User: The target is ferrous iron transport protein A from Chloroflexota.

Target sequence: MPHETRRSRLSRESAPQNENPSEQLLPLSELESGQQATFVELRGGWGMKGRITSLGFTPGVSILMIQNYGWGPLIVEVRGTRVALGRHEANRILVQRSPS

Starting nanobody, numbered sequentially along the chain: EVQLVESGGGTVQPGGSLRLSCEVSGTSVSELMFGWDRQAPGKQRELVATILPSGDAFYADSVKGRFAISRDKDKNTVYLEMNNLKPEDTAVYYCDVFLNFGGIMVFSNSWGQGTQVTVSS

Here is the predicted structure of the unmutated complex.
């Protein structure tokens, strides 16, 4: 009877680990200035797919957010090149946030 | 070919002011996005201000309220007014331009020699 409470049945059996599928995965537009993430994929078939790929947005590449003030363009660094993106474009780029 | 020439740097006391100039050739200052970067020895490059073709300006938190970016279409020049300067503002300052690549603005990798700003403590 302390078995349930002592085994942390409520606290340990809560399912925070079952939320890992969306853990760290977010649109690029939500990455804050100074944060890093890795490129996962482009959502949808927007016409800039080839151009984004040629600029170095390929699976696993590191992205550093240089400027994101919540409005206006975002500026990121990819493979040493800075790219300015609109928020519509950044919303379609999925990234995995790096620890720190 | 776009060329950028920075000038206006110098040595000032803390609390002082400087205005940097970036003379632009090969394009119009009203057509593209421009910015100012700085780099201190041993530190990462930091983008401190940007100005859009619309004239809207954006600033890094480290300089907001102290720096102002502007442009003069007649002189084809981008300016950075720096006020209330602090020792941590000591750096080489570079003017940046972002070129239009199929609807995406891309850093040109064409930058000038930079201009040194030194704020003595």

Model: All structures here are computed, so every effect on binding is a prediction rather than a measurement.

User: The binder's Phe58, in CDR2, lies against the target's Tyr69, Trp71, Gly72 and Pro73, and its Phe98, in CDR3, against Ile75 and Ala84. Which way does predicted binding move with Phe58Ile/Phe98Lys?

Model: Downward, with no reliable pose. Losing two rings and putting a charge on a nonpolar patch could both hurt. The start remains the working design.

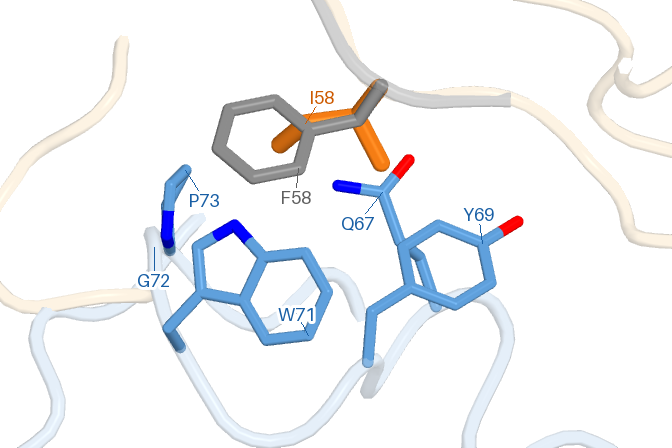
Phe58Ile overlaid on the earlier pose near target Tyr69, Trp71 and Pro73, with the old side chain gray, the new orange and the target blue. In every panel, a dashed line is a polar contact in that particular model; the text counts only contacts that most of the models share.

User: Met33, in CDR1, rests on the target's Ile75. Does Met33Leu favour or disfavour binding?

Model: It favours predicted binding and joins the working design. Leucine only grazes the target's Pro73 and Ala84, and the binder's Phe58 loses Gly72, so the contacts don't explain the gain.

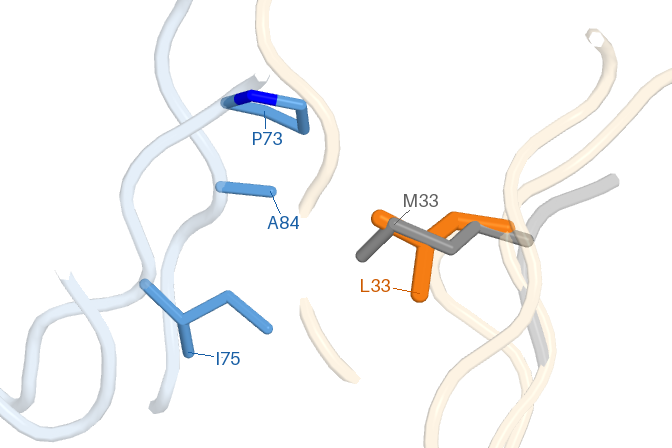
Met33Leu near target Pro73, Ile75 and Ala84.

User: Phe58 meets the target's Tyr69 and Trp71, and CDR3's Phe101 its Arg51 and Leu55. If I introduce Phe58His/Phe101Trp, does predicted binding go down?

Model: Yes, it drops, and the pair is discarded. The pose is too uncertain to blame either mutation.

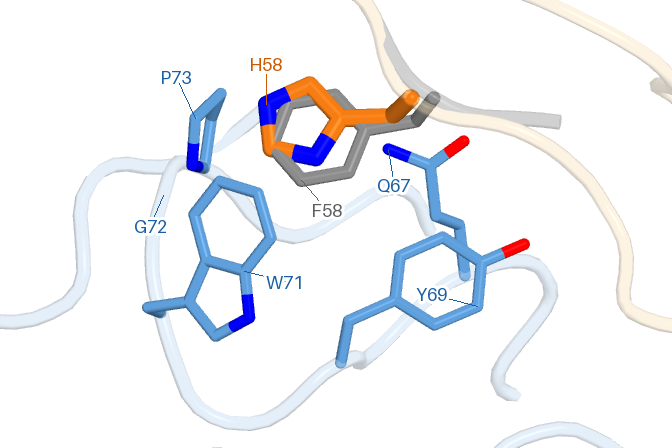
Phe58His near target Tyr69, Trp71 and Pro73.

User: The backbone of Met105, in CDR3, hydrogen-bonds to that of the target's Ala84. If we introduced Phe58His/Met105Trp, should we expect improvement?

Model: No, expect a decline, so the working design stands. No dependable pose emerges to show why.

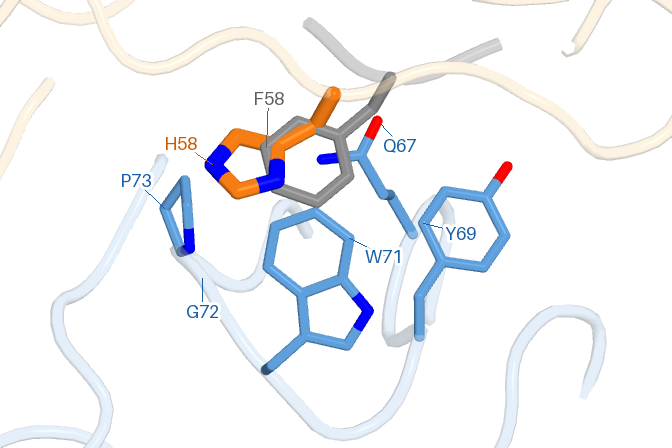
Phe58His beside the target's Tyr69-to-Pro73 stretch.

User: Phe98 now covers the target's Ile75, Arg82 and Ala84. Where does Phe98Thr take binding?

Model: Downward in the prediction, so phenylalanine stays. The pose is uncertain, but threonine is probably too small to span those strand residues.

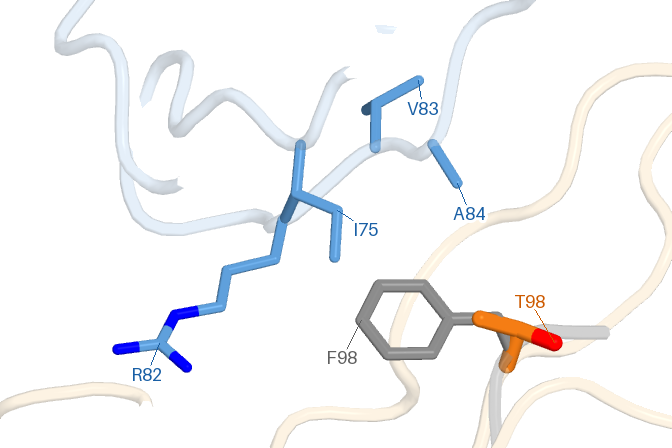
Phe98Thr near target Ile75, Arg82 and Ala84.

User: CDR3's Ile104 touches the target's Leu55 and Leu85. Comment on changing it along with the ring at 98 and the backbone-bonded 105, in Phe98Trp/Ile104Arg/Met105Pro.

Model: That strongly disfavours predicted binding, leaves no credible pose and is dropped. Proline lacks the amide hydrogen used in strand pairing, arginine suits leucines poorly, and tryptophan may crowd its site. Any of these could contribute.

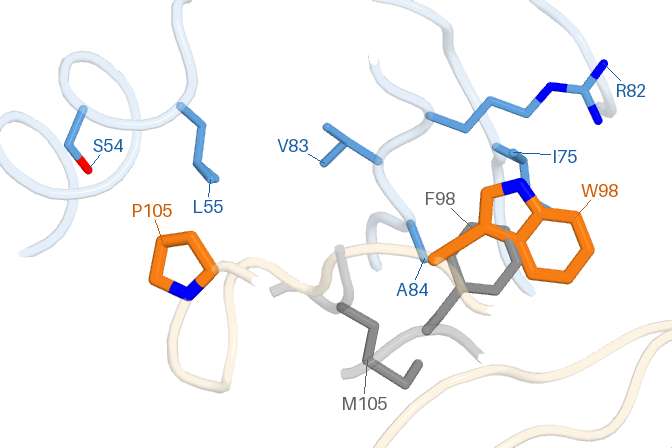
Phe98Trp and Met105Pro near target Leu55, Ile75, Arg82 and Ala84.

User: Tyr59, in CDR2, makes a backbone hydrogen bond to the target's Tyr69, and Phe98 still covers Ile75. Does Tyr59Val/Phe98Asp lower predicted binding?

Model: Yes, sharply, and neither is kept. The pose is unreliable. Aspartate on a largely nonpolar patch is a plausible cause, though the step doesn't isolate it.

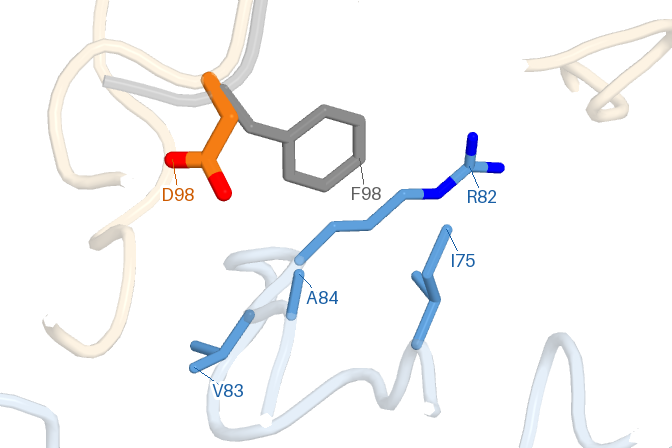
Phe98Asp overlaid on the earlier pose near target Ile75, Arg82 and Ala84.

User: At that same backbone contact, should we expect improvement from Tyr59Phe?

Model: No, expect no meaningful change, and tyrosine stays. The bond to the target's Tyr69 persists, suggesting the hydroxyl matters little.

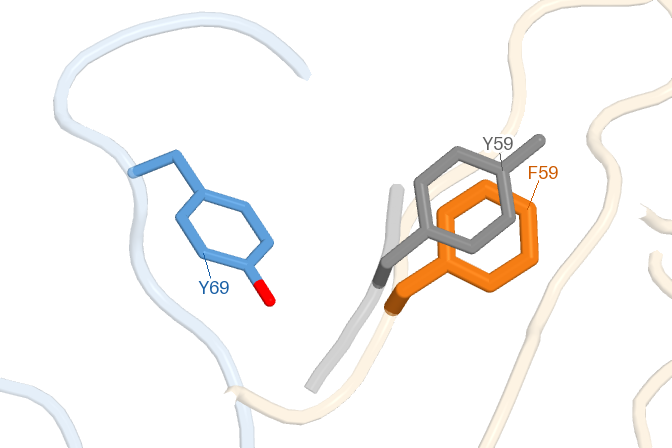
Tyr59Phe beside target Tyr69.

User: Met105 pairs backbones with the target's Ala84, while CDR3's Phe107 does so with Arg82 and also leans on it. Which way does Met105Trp/Phe107Arg move things?

Model: Predicted binding rises, and both enter the working design. The backbone bonds survive, Trp105 adds packing on Ala84, and Arg107 still lies along Arg82 despite their like charges. The binder's Asp96 gains a salt bridge to Arg82 and its Phe58 picks up Gly72 and Pro73, while its Thr50 loses a hydrogen bond to Gln67. The added contacts may explain the gain, but neither mutation can claim it alone.

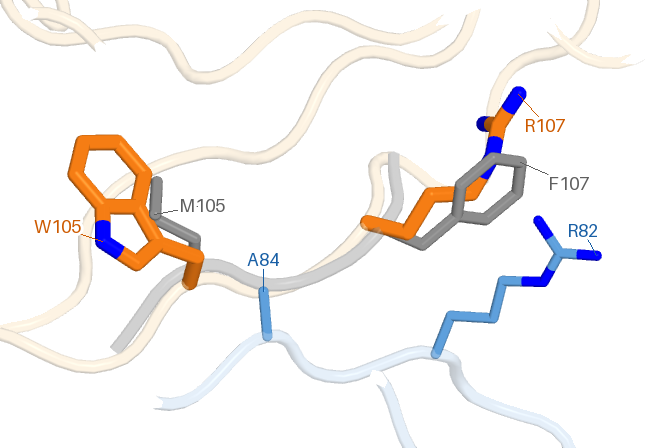
Met105Trp and Phe107Arg near target Arg82 and Ala84.

User: Ile104 now sits against the target's Leu85. Is Ile104Ser favourable or unfavourable?

Model: Highly unfavourable in the prediction, so isoleucine stays. No convincing pose forms, probably because small, polar serine cannot replace that hydrophobic contact.

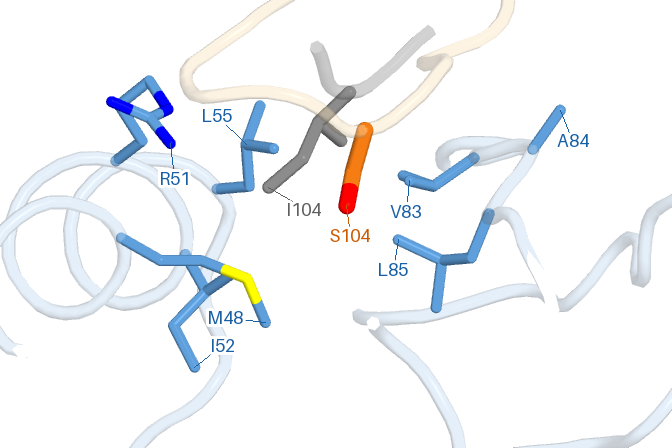
Ile104Ser overlaid on the earlier pose near target Ile52, Leu55 and Leu85.

User: Phe58 contacts the target's Trp71, Gly72 and Pro73, Phe98 its Ile75, Arg82 and Ala84, and Ile104 its Leu85. Does predicted binding fall with Phe58Glu/Phe98Gln/Ile104Lys?

Model: Yes, steeply, and all are discarded. The pose is unresolved, but three hydrophobic side chains turn polar or charged at once, likely undoing their packing.

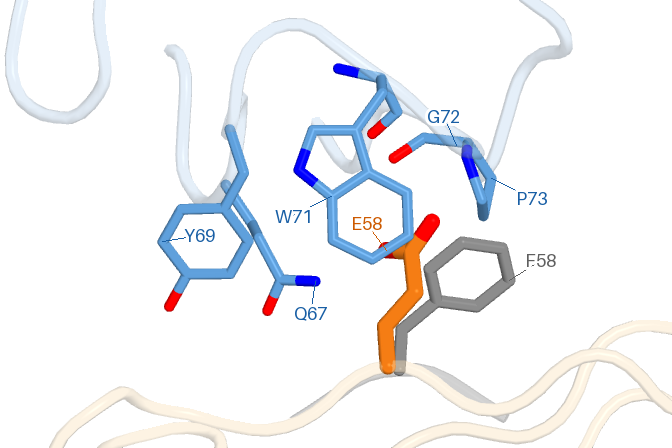
Phe58Glu overlaid on the earlier pose near target Tyr69, Trp71 and Pro73.

User: Phe98 holds those same contacts, and Phe101 just brushes the target's Arg51. Should we expect improvement from Phe98Tyr/Phe101Trp?

Model: Yes, improvement is expected, and both carry forward. Tyr98 keeps Ile75, Arg82 and Ala84. Trp101 settles against Arg51 and Leu55 on the target's helix, with a backbone hydrogen bond to Arg51. The larger ring may cover the helix better, though it also featured in the declining third step and is never tried alone.

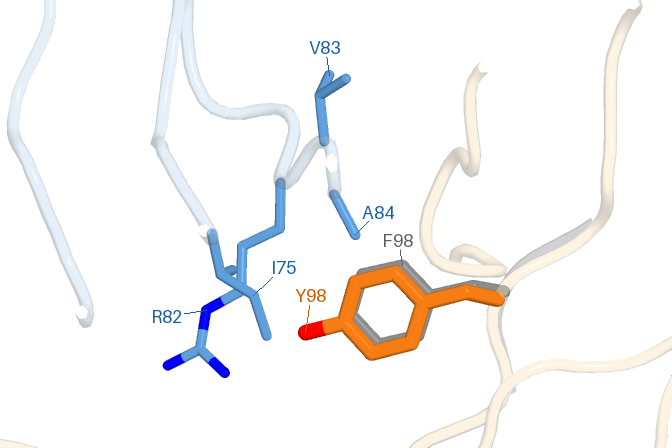
Phe98Tyr near target Ile75, Arg82 and Ala84.

User: Asp96, in CDR3, forms a salt bridge with the target's Arg82, and Trp105 bonds to and covers Ala84. Where does Asp96Gln/Trp105Val send binding?

Model: Far downward in the prediction, so the working design is unchanged. With no trustworthy pose, the lost charge and the smaller side chain are both suspects.

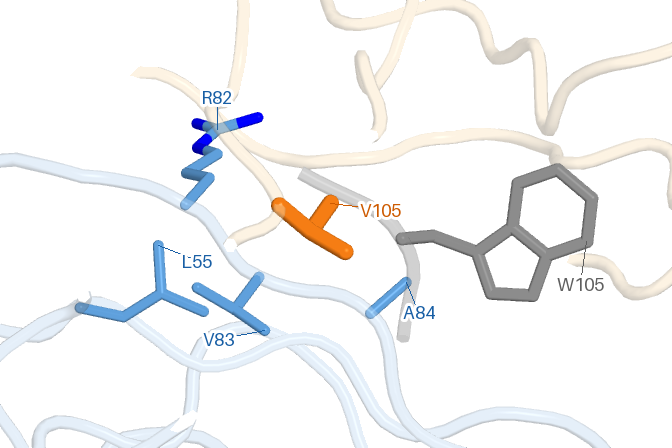
Trp105Val overlaid on the earlier pose near target Leu55, Arg82 and Ala84.

User: CDR1's Phe34 has no consistent target contact, CDR2's Leu52 touches the target's Pro73, and Phe58 spans Tyr69, Trp71, Gly72 and Pro73. Comment on Phe34Leu/Leu52Thr/Phe58His.

Model: It favours predicted binding, and all three are adopted. Leu34 makes no lasting contact, Thr52 keeps Pro73, and His58 retains Tyr69 and Trp71, with the binder's Asp56 now also against Trp71. Histidine's flat ring may suit these aromatics, but it appeared in two declines, so its value seems to depend on the surrounding sequence.

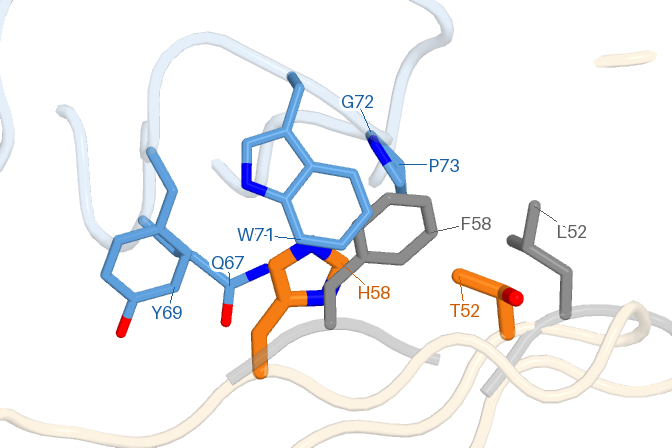
Phe58His and Leu52Thr near target Tyr69, Trp71 and Pro73.

User: Tyr98 rests on the target's Ile75, and Trp105 still bonds to and covers Ala84. If I introduce Tyr98Glu/Trp105Thr, does predicted binding go down?

Model: Yes, by a lot, and both rings stay. No firm pose appears. Stripping aromatic cover from these nonpolar strand residues is the likely cost.

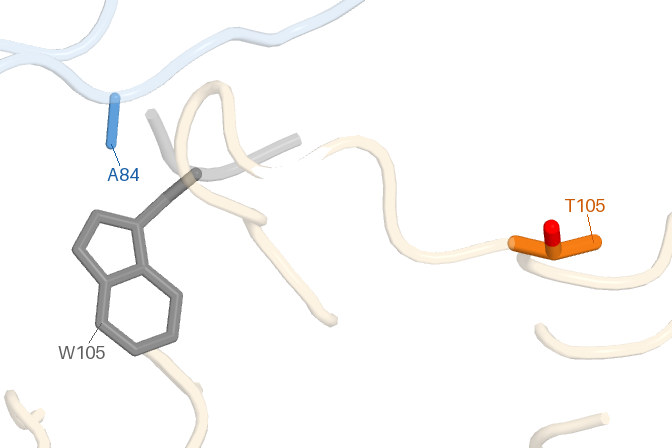
Trp105Thr overlaid on the earlier pose near target Ala84.

User: CDR1's Leu32 has no stable target contact, CDR2's Ala57 skims the target's Trp71, and Tyr59 keeps its backbone bond to Tyr69. Should we expect improvement from Leu32Asn/Ala57Thr/Tyr59Ser?

Model: Yes, expect a gain, and all three are kept. Ser59 preserves the bond, while Asn32 and Thr57 make no regular contact and the binder's Asp96 loses its salt bridge to Arg82. The contacts don't account for the improvement.

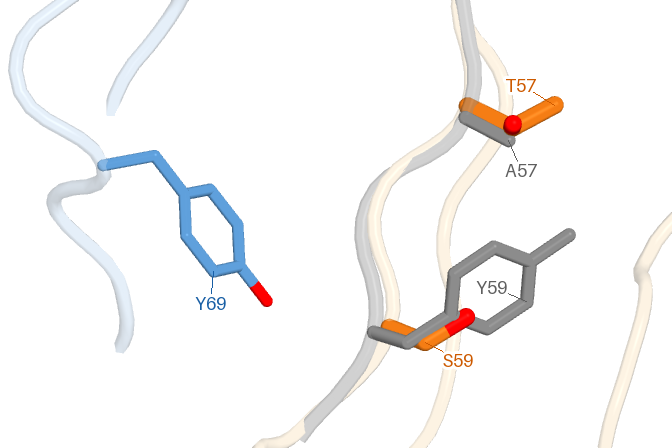
Tyr59Ser and Ala57Thr near target Tyr69.

User: Which design is best overall?

Model: This one, predicted to bind far better than the start, with a confidently modelled interface: EVQLVESGGGTVQPGGSLRLSCEVSGTSVSENLLGWDRQAPGKQRELVATITPSGDTHSADSVKGRFAISRDKDKNTVYLEMNNLKPEDTAVYYCDVYLNWGGIWVRSNSWGQGTQVTVSS

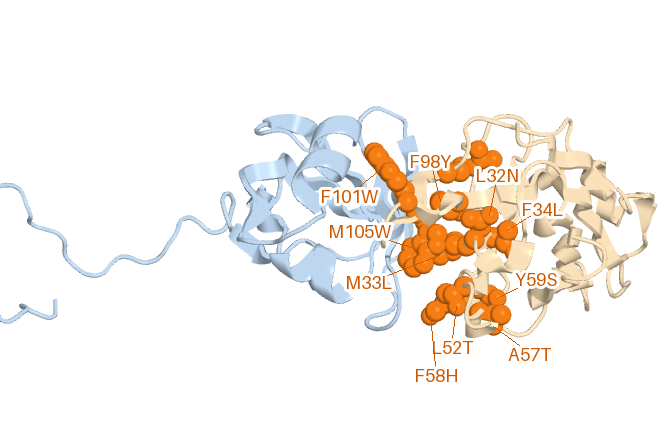
The final complex, with the target pale blue, the binder pale orange and side chains that differ from the start as orange spheres.

User: What does this target want from a binder?

Model: The predictions favour a CDR3 whose backbone pairs with the target's Ala84 and Arg82 through positions 105 and 107, preferably tryptophan and arginine together. Position 98 suits phenylalanine or tyrosine over Ile75, and in the final model tyrosine also hydrogen-bonds to Arg82. The binder's Asp37 supplies a salt bridge to that arginine. Hydrophobic Trp101, Ile104 and Val106 cover the target's Leu55 and Leu85, while the backbone at 101 and 102 bonds to Arg51.

In CDR2, the predictions favour a ring at 58 against the target's Tyr69 and Trp71, with Thr52 on Pro73 and Thr50 bonded to Gln67. Position 59 works through its backbone and accepts tyrosine, phenylalanine or serine.

They argue against a polar residue at 104 or a non-aromatic one at 98, each supported by a single mutation. Proline, valine or threonine at 105, tryptophan at 98 and non-aromatic residues at 58 also look risky, though these appear only in combinations.